Student: The target is a DUF2384 domain-containing protein from Erythrobacteraceae.

Target sequence: MKFRRSHTEKLAPDSARRQGNITRLALTLLGRETAIDFLNSENASLGARPLDLAIASEDGCASVEAELGRMTCRQPGAR

Starting nanobody, numbered sequentially along the chain: EVQLVESGGGLVQAGGSLRLSCVASGITIEGGQMAWYRQPPGNERDWVATILEDLLIYADSVKGRFTVSRDNAKNTLYLQMNSLEPEDTATYYCWDYENNIWGQGTLVTVSS

In silico complex, binder last:
């Protein structure tokens, strides 16, 4: 019981949760117009459309998160 | 307590239109992130469209043909499907991000 509760719940959200998380993150970090373009367009650094990567696997989702971090290298809250 | 119930599916000819409804109870859907997914027979579940606040995002395969809208007074999410193609045949599910709740789905069959 103890091992399963931690490993199972920490390991991954399902495909829908990954996609939903990325959508919310992109909107928060990039704003509406840029988030729409990012999520729906082939990204050269990722080699695929970010939404497709996030849905496909945990590793794909992590790559999308990393790319969002790179795109926002101007720190959040910069003045 | 928290439920999503889809309806509006059925048999339609290619080129036709359908409007799916997803009625929510136990939660208020206004402003929240919700999505439509579909599962074609024998295939994995595919993302169709997402609404978050007033942001609308569509899968490339449905862009220009499908429209998501939300009626806050009726606590209902809609999917308007136009120019339907046989490839749109699937069970359509509505999903609420905040509560991670799915409906039971509504079947759409598009015949030639």
């Amino acid at each position: 019981m103890k091992f399963r509760r931690s490993h199972t719940e920490k390991l991954a959200p399902d495909s829908a949760r990954r996609q939903g998380n990325i959508t919310r993150l992109a909107l928060t970090l990039l704003g509406r117009e840029t988030a729409i373009d990012f999520l729906n367009s082939e990204n050269a650094s990722l080699g695929a459309r970010p939404l497709d990567l996030a849905i496909a696997s945990e590793d794909g989702c992590a790559s999308v998160e990393a790319e969002l971090g790179r795109m926002t290298c101007r720190q959040p809250g910069a003045r | 307590e928290v439920q999503l119930v889809e309806s509006g599916g059925g048999l339609v000819q290619a080129g036709g239109s359908l409007r799916l409804s997803c009625v929510a109870s136990g939660i208020t859907i206004e402003g929240g992130q919700m999505a439509w997914y579909r599962q074609p027979p024998g295939n994995e579940r595919d993302w169709v469209a997402t609404i978050l606040e007033d942001l609308l995002i569509y899968a490339d395969s449905v862009k220009g043909r499908f429209t998501v809208s939300r009626d806050n007074a009726k606590n209902t999410l809609y999917l308007q499907m136009n120019s339907l193609e046989p490839e749109d045949t699937a069970t359509y599910y509505c999903w609420d991000y905040e509560n991670n709740i799915w409906g039971q789905g509504t079947l759409v069959t598009v015949s030639s």

Tutor: All structures and binding effects here are computed predictions, not measurements.

Student: Is Q33Y+Y97A predicted to be a neutral change for binding?

Tutor: No, it's highly detrimental, so the starting design remains the reference. Binder Q33 hydrogen-bonds to the backbone of target G20, while binder Y97 lies against target G20, N21 and R24 and hydrogen-bonds to N21 and the R17 backbone. The variant has no reliable pose. Crowding at 33 or losing the ring at 97 could be responsible.

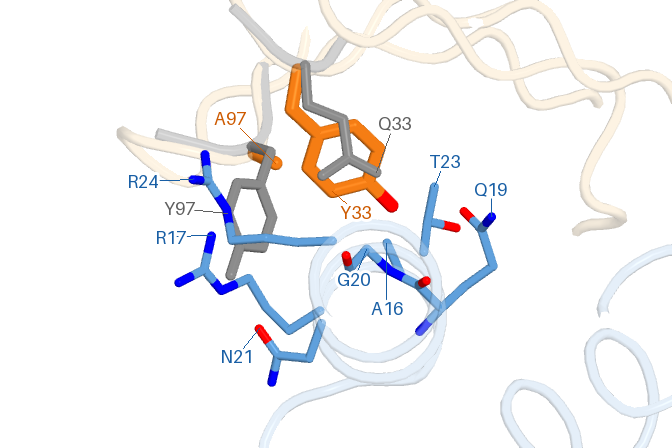
Q33Y+Y97A on the reference pose near target R17, G20, N21 and T23, with old side chains gray, new ones orange and target residues blue. Throughout, dashed lines are the polar contacts of just the one model drawn; the text goes by what most predictions agree on, which may be fewer bonds.

Student: Would you classify I57R+Y58D as affinity-enhancing, affinity-reducing or neutral?

Tutor: Strongly affinity-reducing, by prediction. Binder I57 rests against target L39, and binder Y58 only grazes target N40. The variant cannot be placed with confidence, plausibly because a charged arginine is a poor partner for leucine, though the new aspartate may contribute.

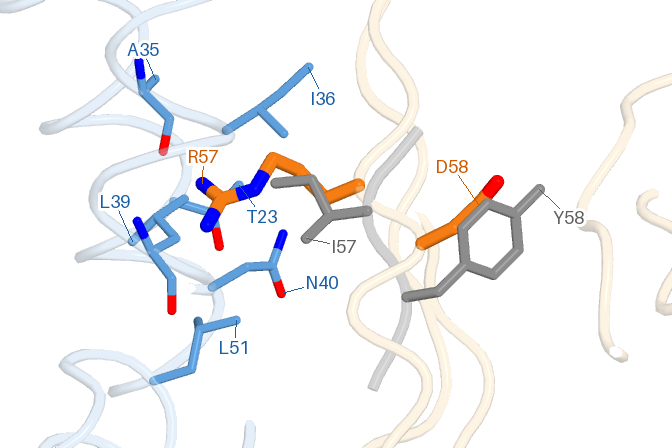
I57R+Y58D on the reference pose near target I36, L39 and N40.

Student: For L55M+I57L, which way does binding move?

Tutor: Upward: predicted binding improves, and this variant becomes the reference. Binder M55 keeps the leucine's contacts with target L27 and I36 and adds R32, while binder L57 still meets target L39. The longer, flexible methionine may fit this largely nonpolar patch better, but the two substitutions share the credit.

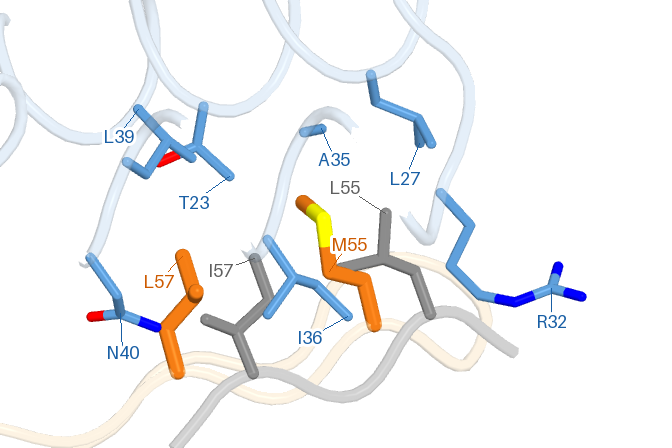
L55M+I57L beside target L27, R32, I36 and L39.

Student: Is L57E+Y97W predicted to bind more strongly?

Tutor: No, it appears to bind more weakly, and its pose is uncertain. Glutamate puts a charge where leucine meets target L39. Tryptophan is still aromatic, but it is larger and lacks tyrosine's hydroxyl, so it may not preserve the fit against target G20 and N21.

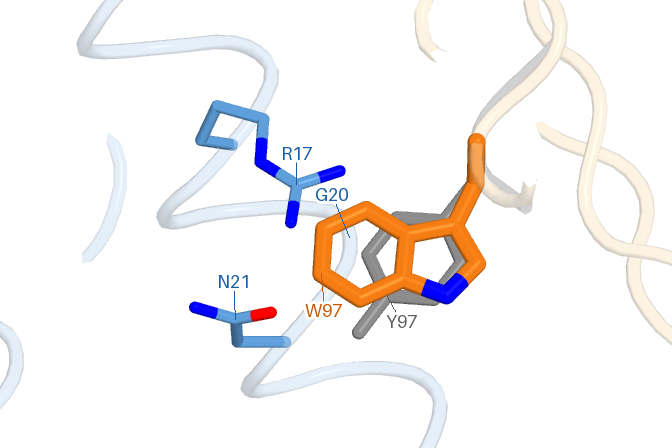
Y97W on the reference pose near target R17, G20 and N21.

Student: Is L52I+N100D neutral as far as binding goes?

Tutor: Yes, about neutral in the prediction, so neither substitution is kept. Binder I52 retains the leucine's contacts with target R24 and L27 but loses T23. Binder D100 settles against target R17, which asparagine only brushes, and binder R45 loses target A12. These small gains and losses may cancel.

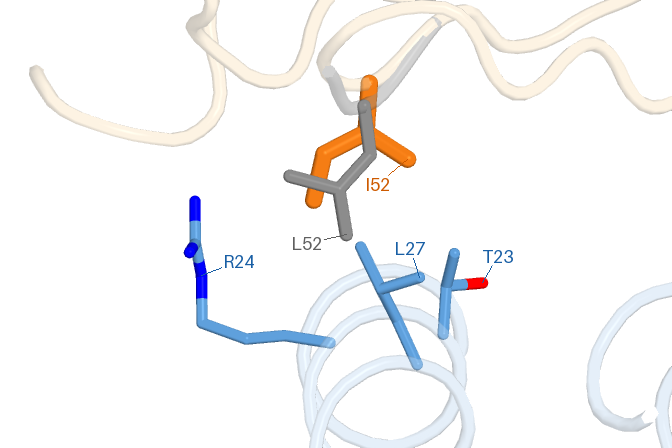
L52I beside target T23, R24 and L27.

Student: How would you classify the effect of T50Y+Y97T on affinity?

Tutor: As a large predicted reduction, with no dependable pose. Binder T50 hydrogen-bonds to target Q19, and tyrosine may be too bulky to take its place. Threonine at 97 is probably too short to cover target G20 and N21 as the ring does.

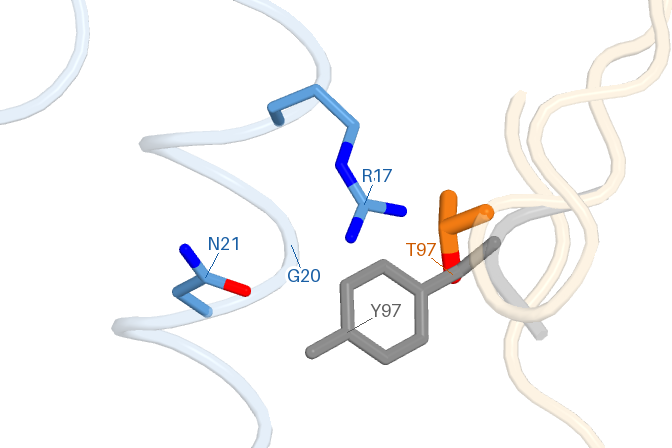
Y97T on the reference pose near target R17, G20 and N21.

Student: What is the direction of any change with M55A+L57I?

Tutor: Downward: modelled binding deteriorates. Binder A55 makes no lasting contact where methionine touches target L27, R32 and I36. Binder I57 leaves target L39 and merely skims N40 and L51, and binder R45 loses target A12. Reduced nonpolar packing is a likely explanation.

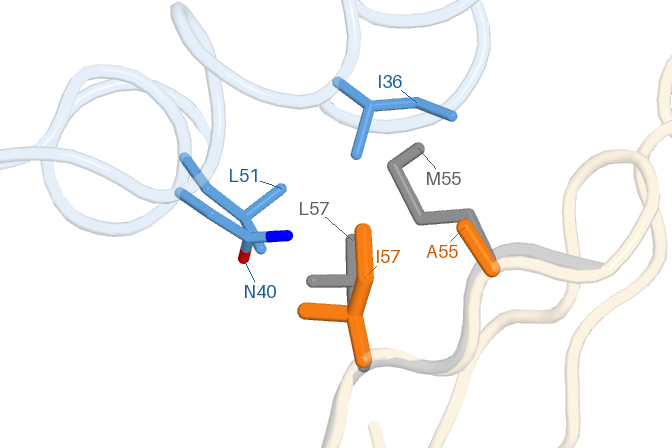
M55A+L57I near target I36, N40 and L51, with the reference laid onto the new pose.

Student: Is E53M+W95V expected to bind more strongly?

Tutor: No, it appears comparable, and the reference stays. Binder residue 53 hardly touches the target in either form, while V95 gives up the tryptophan's contacts with target A16, R17 and G20. The pose shifts: binder Q33 gains a hydrogen bond to target Q19 and binder L57 reaches target L51, but binder M55 loses target L27 and binder Y97 loses target N21. The contacts don't readily explain why this costs so little.

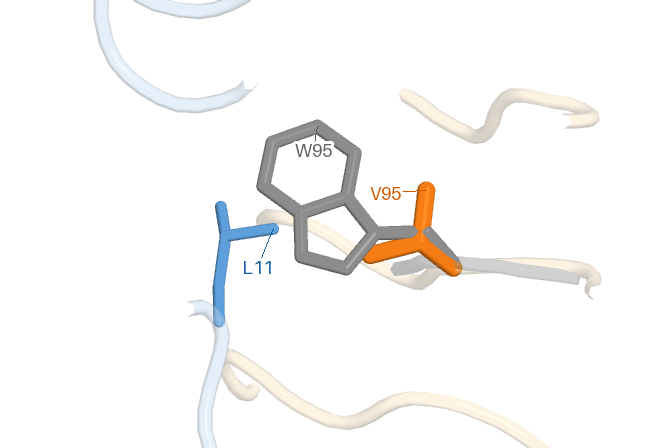
W95V with target L11, the reference laid onto the new pose.

Student: Is D54W+Y97L a neutral change?

Tutor: No, it's predicted to be very detrimental, and no clear pose emerges. Tryptophan cannot make binder D54's salt bridge with target R32, and leucine's side chain cannot hydrogen-bond to target N21. Either loss could matter.

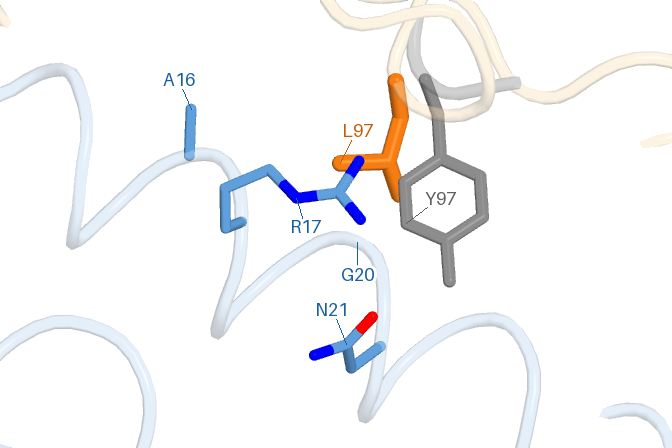
Y97L on the reference pose near target R17, G20 and N21.

Student: Is L57R+N100S affinity-enhancing, affinity-reducing or neutral?

Tutor: Sharply affinity-reducing in the model, with the pose unresolved. Binder N100 has only a glancing contact with target R17, so suspicion falls on placing arginine beside target L39 again, although that substitution isn't isolated.

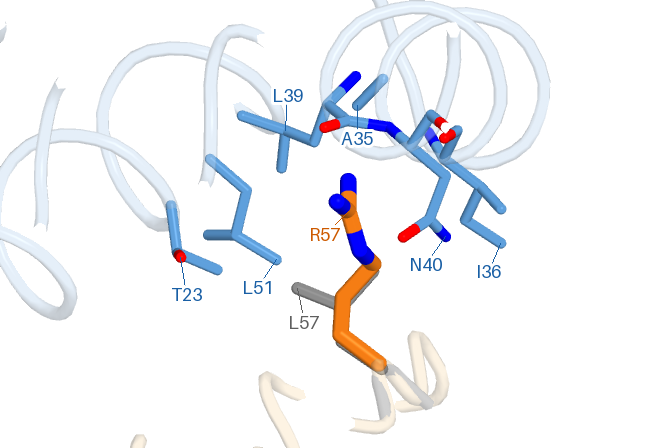
L57R on the reference pose near target I36, L39 and L51.

Student: Which way does binding go with L57N+W95M?

Tutor: Steeply downward, by prediction, without a trustworthy pose. Asparagine brings a polar amide to target L39, and methionine replaces the broad ring over target A16, R17 and G20. Since an earlier variant tolerates valine at 95, polarity at 57 may be the bigger problem.

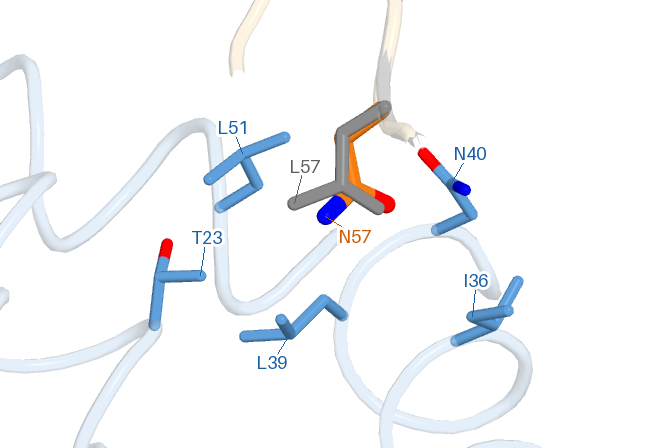
L57N on the reference pose near target T23, L39 and L51.

Student: Is L52W+N100T predicted to bind more strongly?

Tutor: No, it appears to bind far more weakly and has no convincing placement. Binder L52 fits against target T23, R24 and L27, where tryptophan may be too large. Binder N100 has little contact with target R17 to lose, though threonine could have effects of its own.

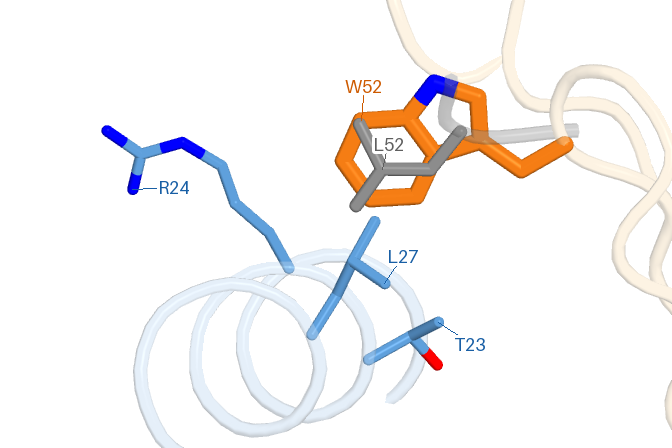
L52W beside target T23, R24 and L27.

Student: Is L57F+Y58F neutral for binding?

Tutor: No, it's predicted to be highly beneficial, and it becomes the reference, with M55 carried along. Where leucine meets only target L39, binder F57 contacts target T23, L39, N40 and L51, suggesting that the ring fills this site more completely. Binder residue 58 goes from grazing target N40 to hydrogen-bonding with target R49 through its own backbone. Elsewhere, binder Q33 gains a hydrogen bond to target Q19, binder T50 packs against that same glutamine, and binder E53 forms a salt bridge with target R32. The gain belongs to the two substitutions together.

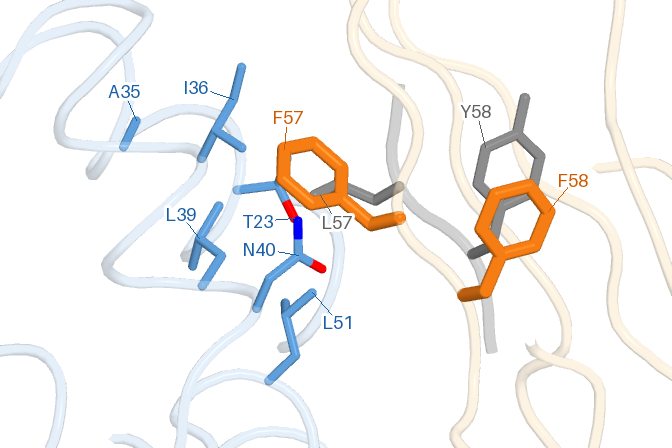
L57F+Y58F beside target T23, L39, N40 and L51.

Student: How does L52Q+Y97L classify for affinity?

Tutor: As strongly affinity-reducing in the prediction, with no settled pose. Glutamine puts a polar group where binder L52 meets target T23, R24 and L27. Leucine at 97 removes the ring lying on target G20, N21 and R24, and presumably the hydrogen bond to N21.

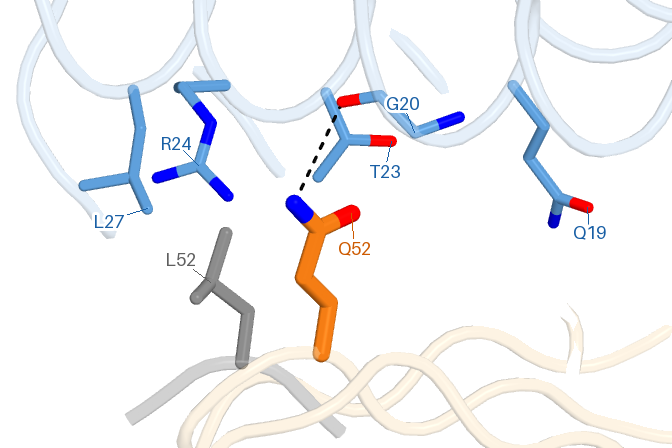
L52Q beside target T23, R24 and L27.

Student: For L52I+F57I, in which direction does binding change?

Tutor: Downward: predicted binding deteriorates greatly. Binder I52 keeps only target L27, and binder I57 touches target I36 in place of the ring's four partners. Binder N100 gains target R17, but the hydrogen bonds from binder Q33 to target Q19 and binder F58 to target R49 disappear. L52I is part of an earlier neutral variant, so losing F57 is the likelier cause.

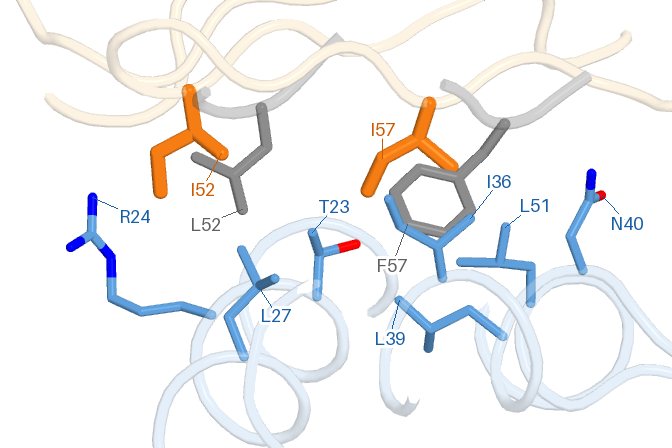
L52I+F57I beside target T23, L27, I36 and L39.

Student: Is M55L+W95I expected to bind more strongly?

Tutor: No, it appears much weaker, and its position on the target is uncertain. It replaces the methionine against target L27, R32 and I36 and the tryptophan against target A16, R17 and G20. Yet the starting design accommodates leucine at 55, and a neutral variant has valine at 95, so contacts alone don't explain a drop this large.

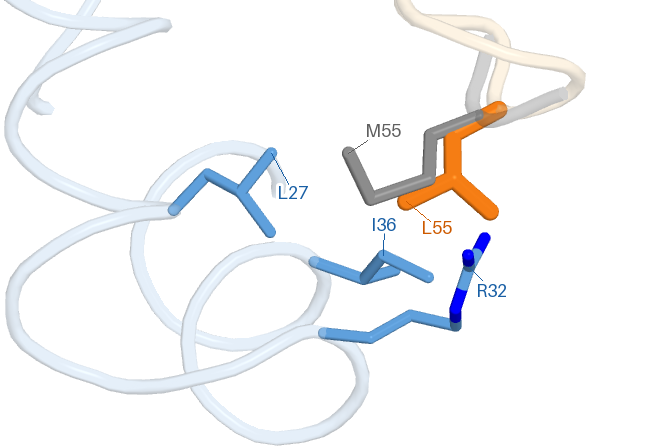
M55L on the reference pose near target L27, R32 and I36.

Student: Is T50S+L56E a neutral change?

Tutor: No, it's very detrimental in the model. Binder S50 keeps the hydrogen bond to target Q19 but not threonine's packing, and binder Y37 loses its own bond to that glutamine. Binder E56 has no steady partner where leucine brushes target N40. New contacts from binder W102 to target A12 and P13 don't compensate. Threonine's methyl may help organize the Q19 site, or the added charge may be unfavorable.

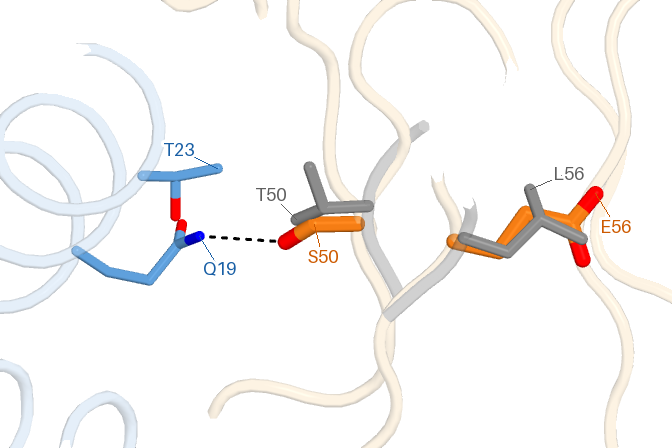
T50S+L56E with target Q19 and T23.

Student: Would you call L56F+F57L affinity-enhancing, affinity-reducing or neutral?

Tutor: Affinity-reducing, by a large predicted margin. Binder residue 56 stays marginal, skimming target I36 instead of N40. Binder L57 keeps target T23 and L39 and adds I36, but loses N40 and L51. Binder W47 also loses target I55, and binder Q33 and T50 each lose a contact with target Q19. This suggests that the ring at 57 helps seat the wider interface.

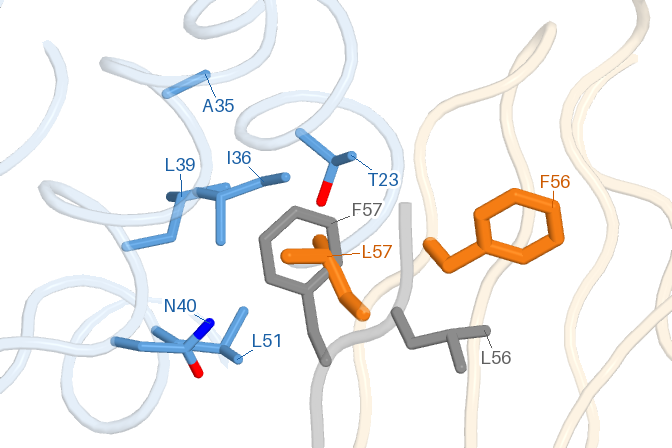
L56F+F57L beside target T23, I36, L39, N40 and L51.

Student: Which design is best overall?

Tutor: The one carrying L55M+I57F+Y58F relative to the start. It is predicted to bind far better than the starting nanobody, with moderate confidence in its modelled interface.

Final sequence: EVQLVESGGGLVQAGGSLRLSCVASGITIEGGQMAWYRQPPGNERDWVATILEDMLFFADSVKGRFTVSRDNAKNTLYLQMNSLEPEDTATYYCWDYENNIWGQGTLVTVSS

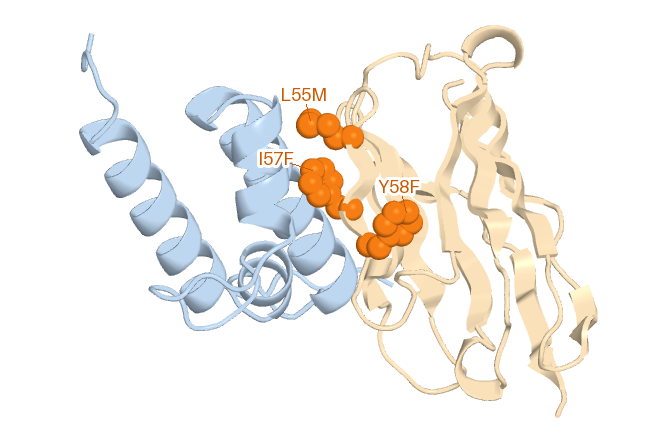
The final complex, with the target pale blue, the binder pale orange and side chains that differ from the start as orange spheres.

Student: What does this target want from a binder?

Tutor: The predictions favor nonpolar CDR2 side chains sized to fit the target's helices. That means phenylalanine at 57 against target T23, L39, N40 and L51, methionine at 55 across target L27, R32 and I36, and leucine at 52 against target T23, R24 and L27. Binder F58 accompanies them, bonding to target R49 through its backbone.

They also favor keeping the surrounding contacts. Binder Q33, Y37 and T50 hydrogen-bond to target Q19, and binder W47 packs against it. Binder W95 and Y97 lay their rings over target G20, whose lack of a side chain probably allows a close approach. Acidic residues pair with arginines: binder E53 and D54 with target R32, binder D60 with target R49, and binder E98 with target R24.

The predictions disfavor charged, polar or smaller residues at binder position 57, alanine at 55, bulky or polar residues at 52, and replacing T50 or Y97. The evidence at 95 is mixed. Because every variant pairs two substitutions, each preference at a single position remains an inference.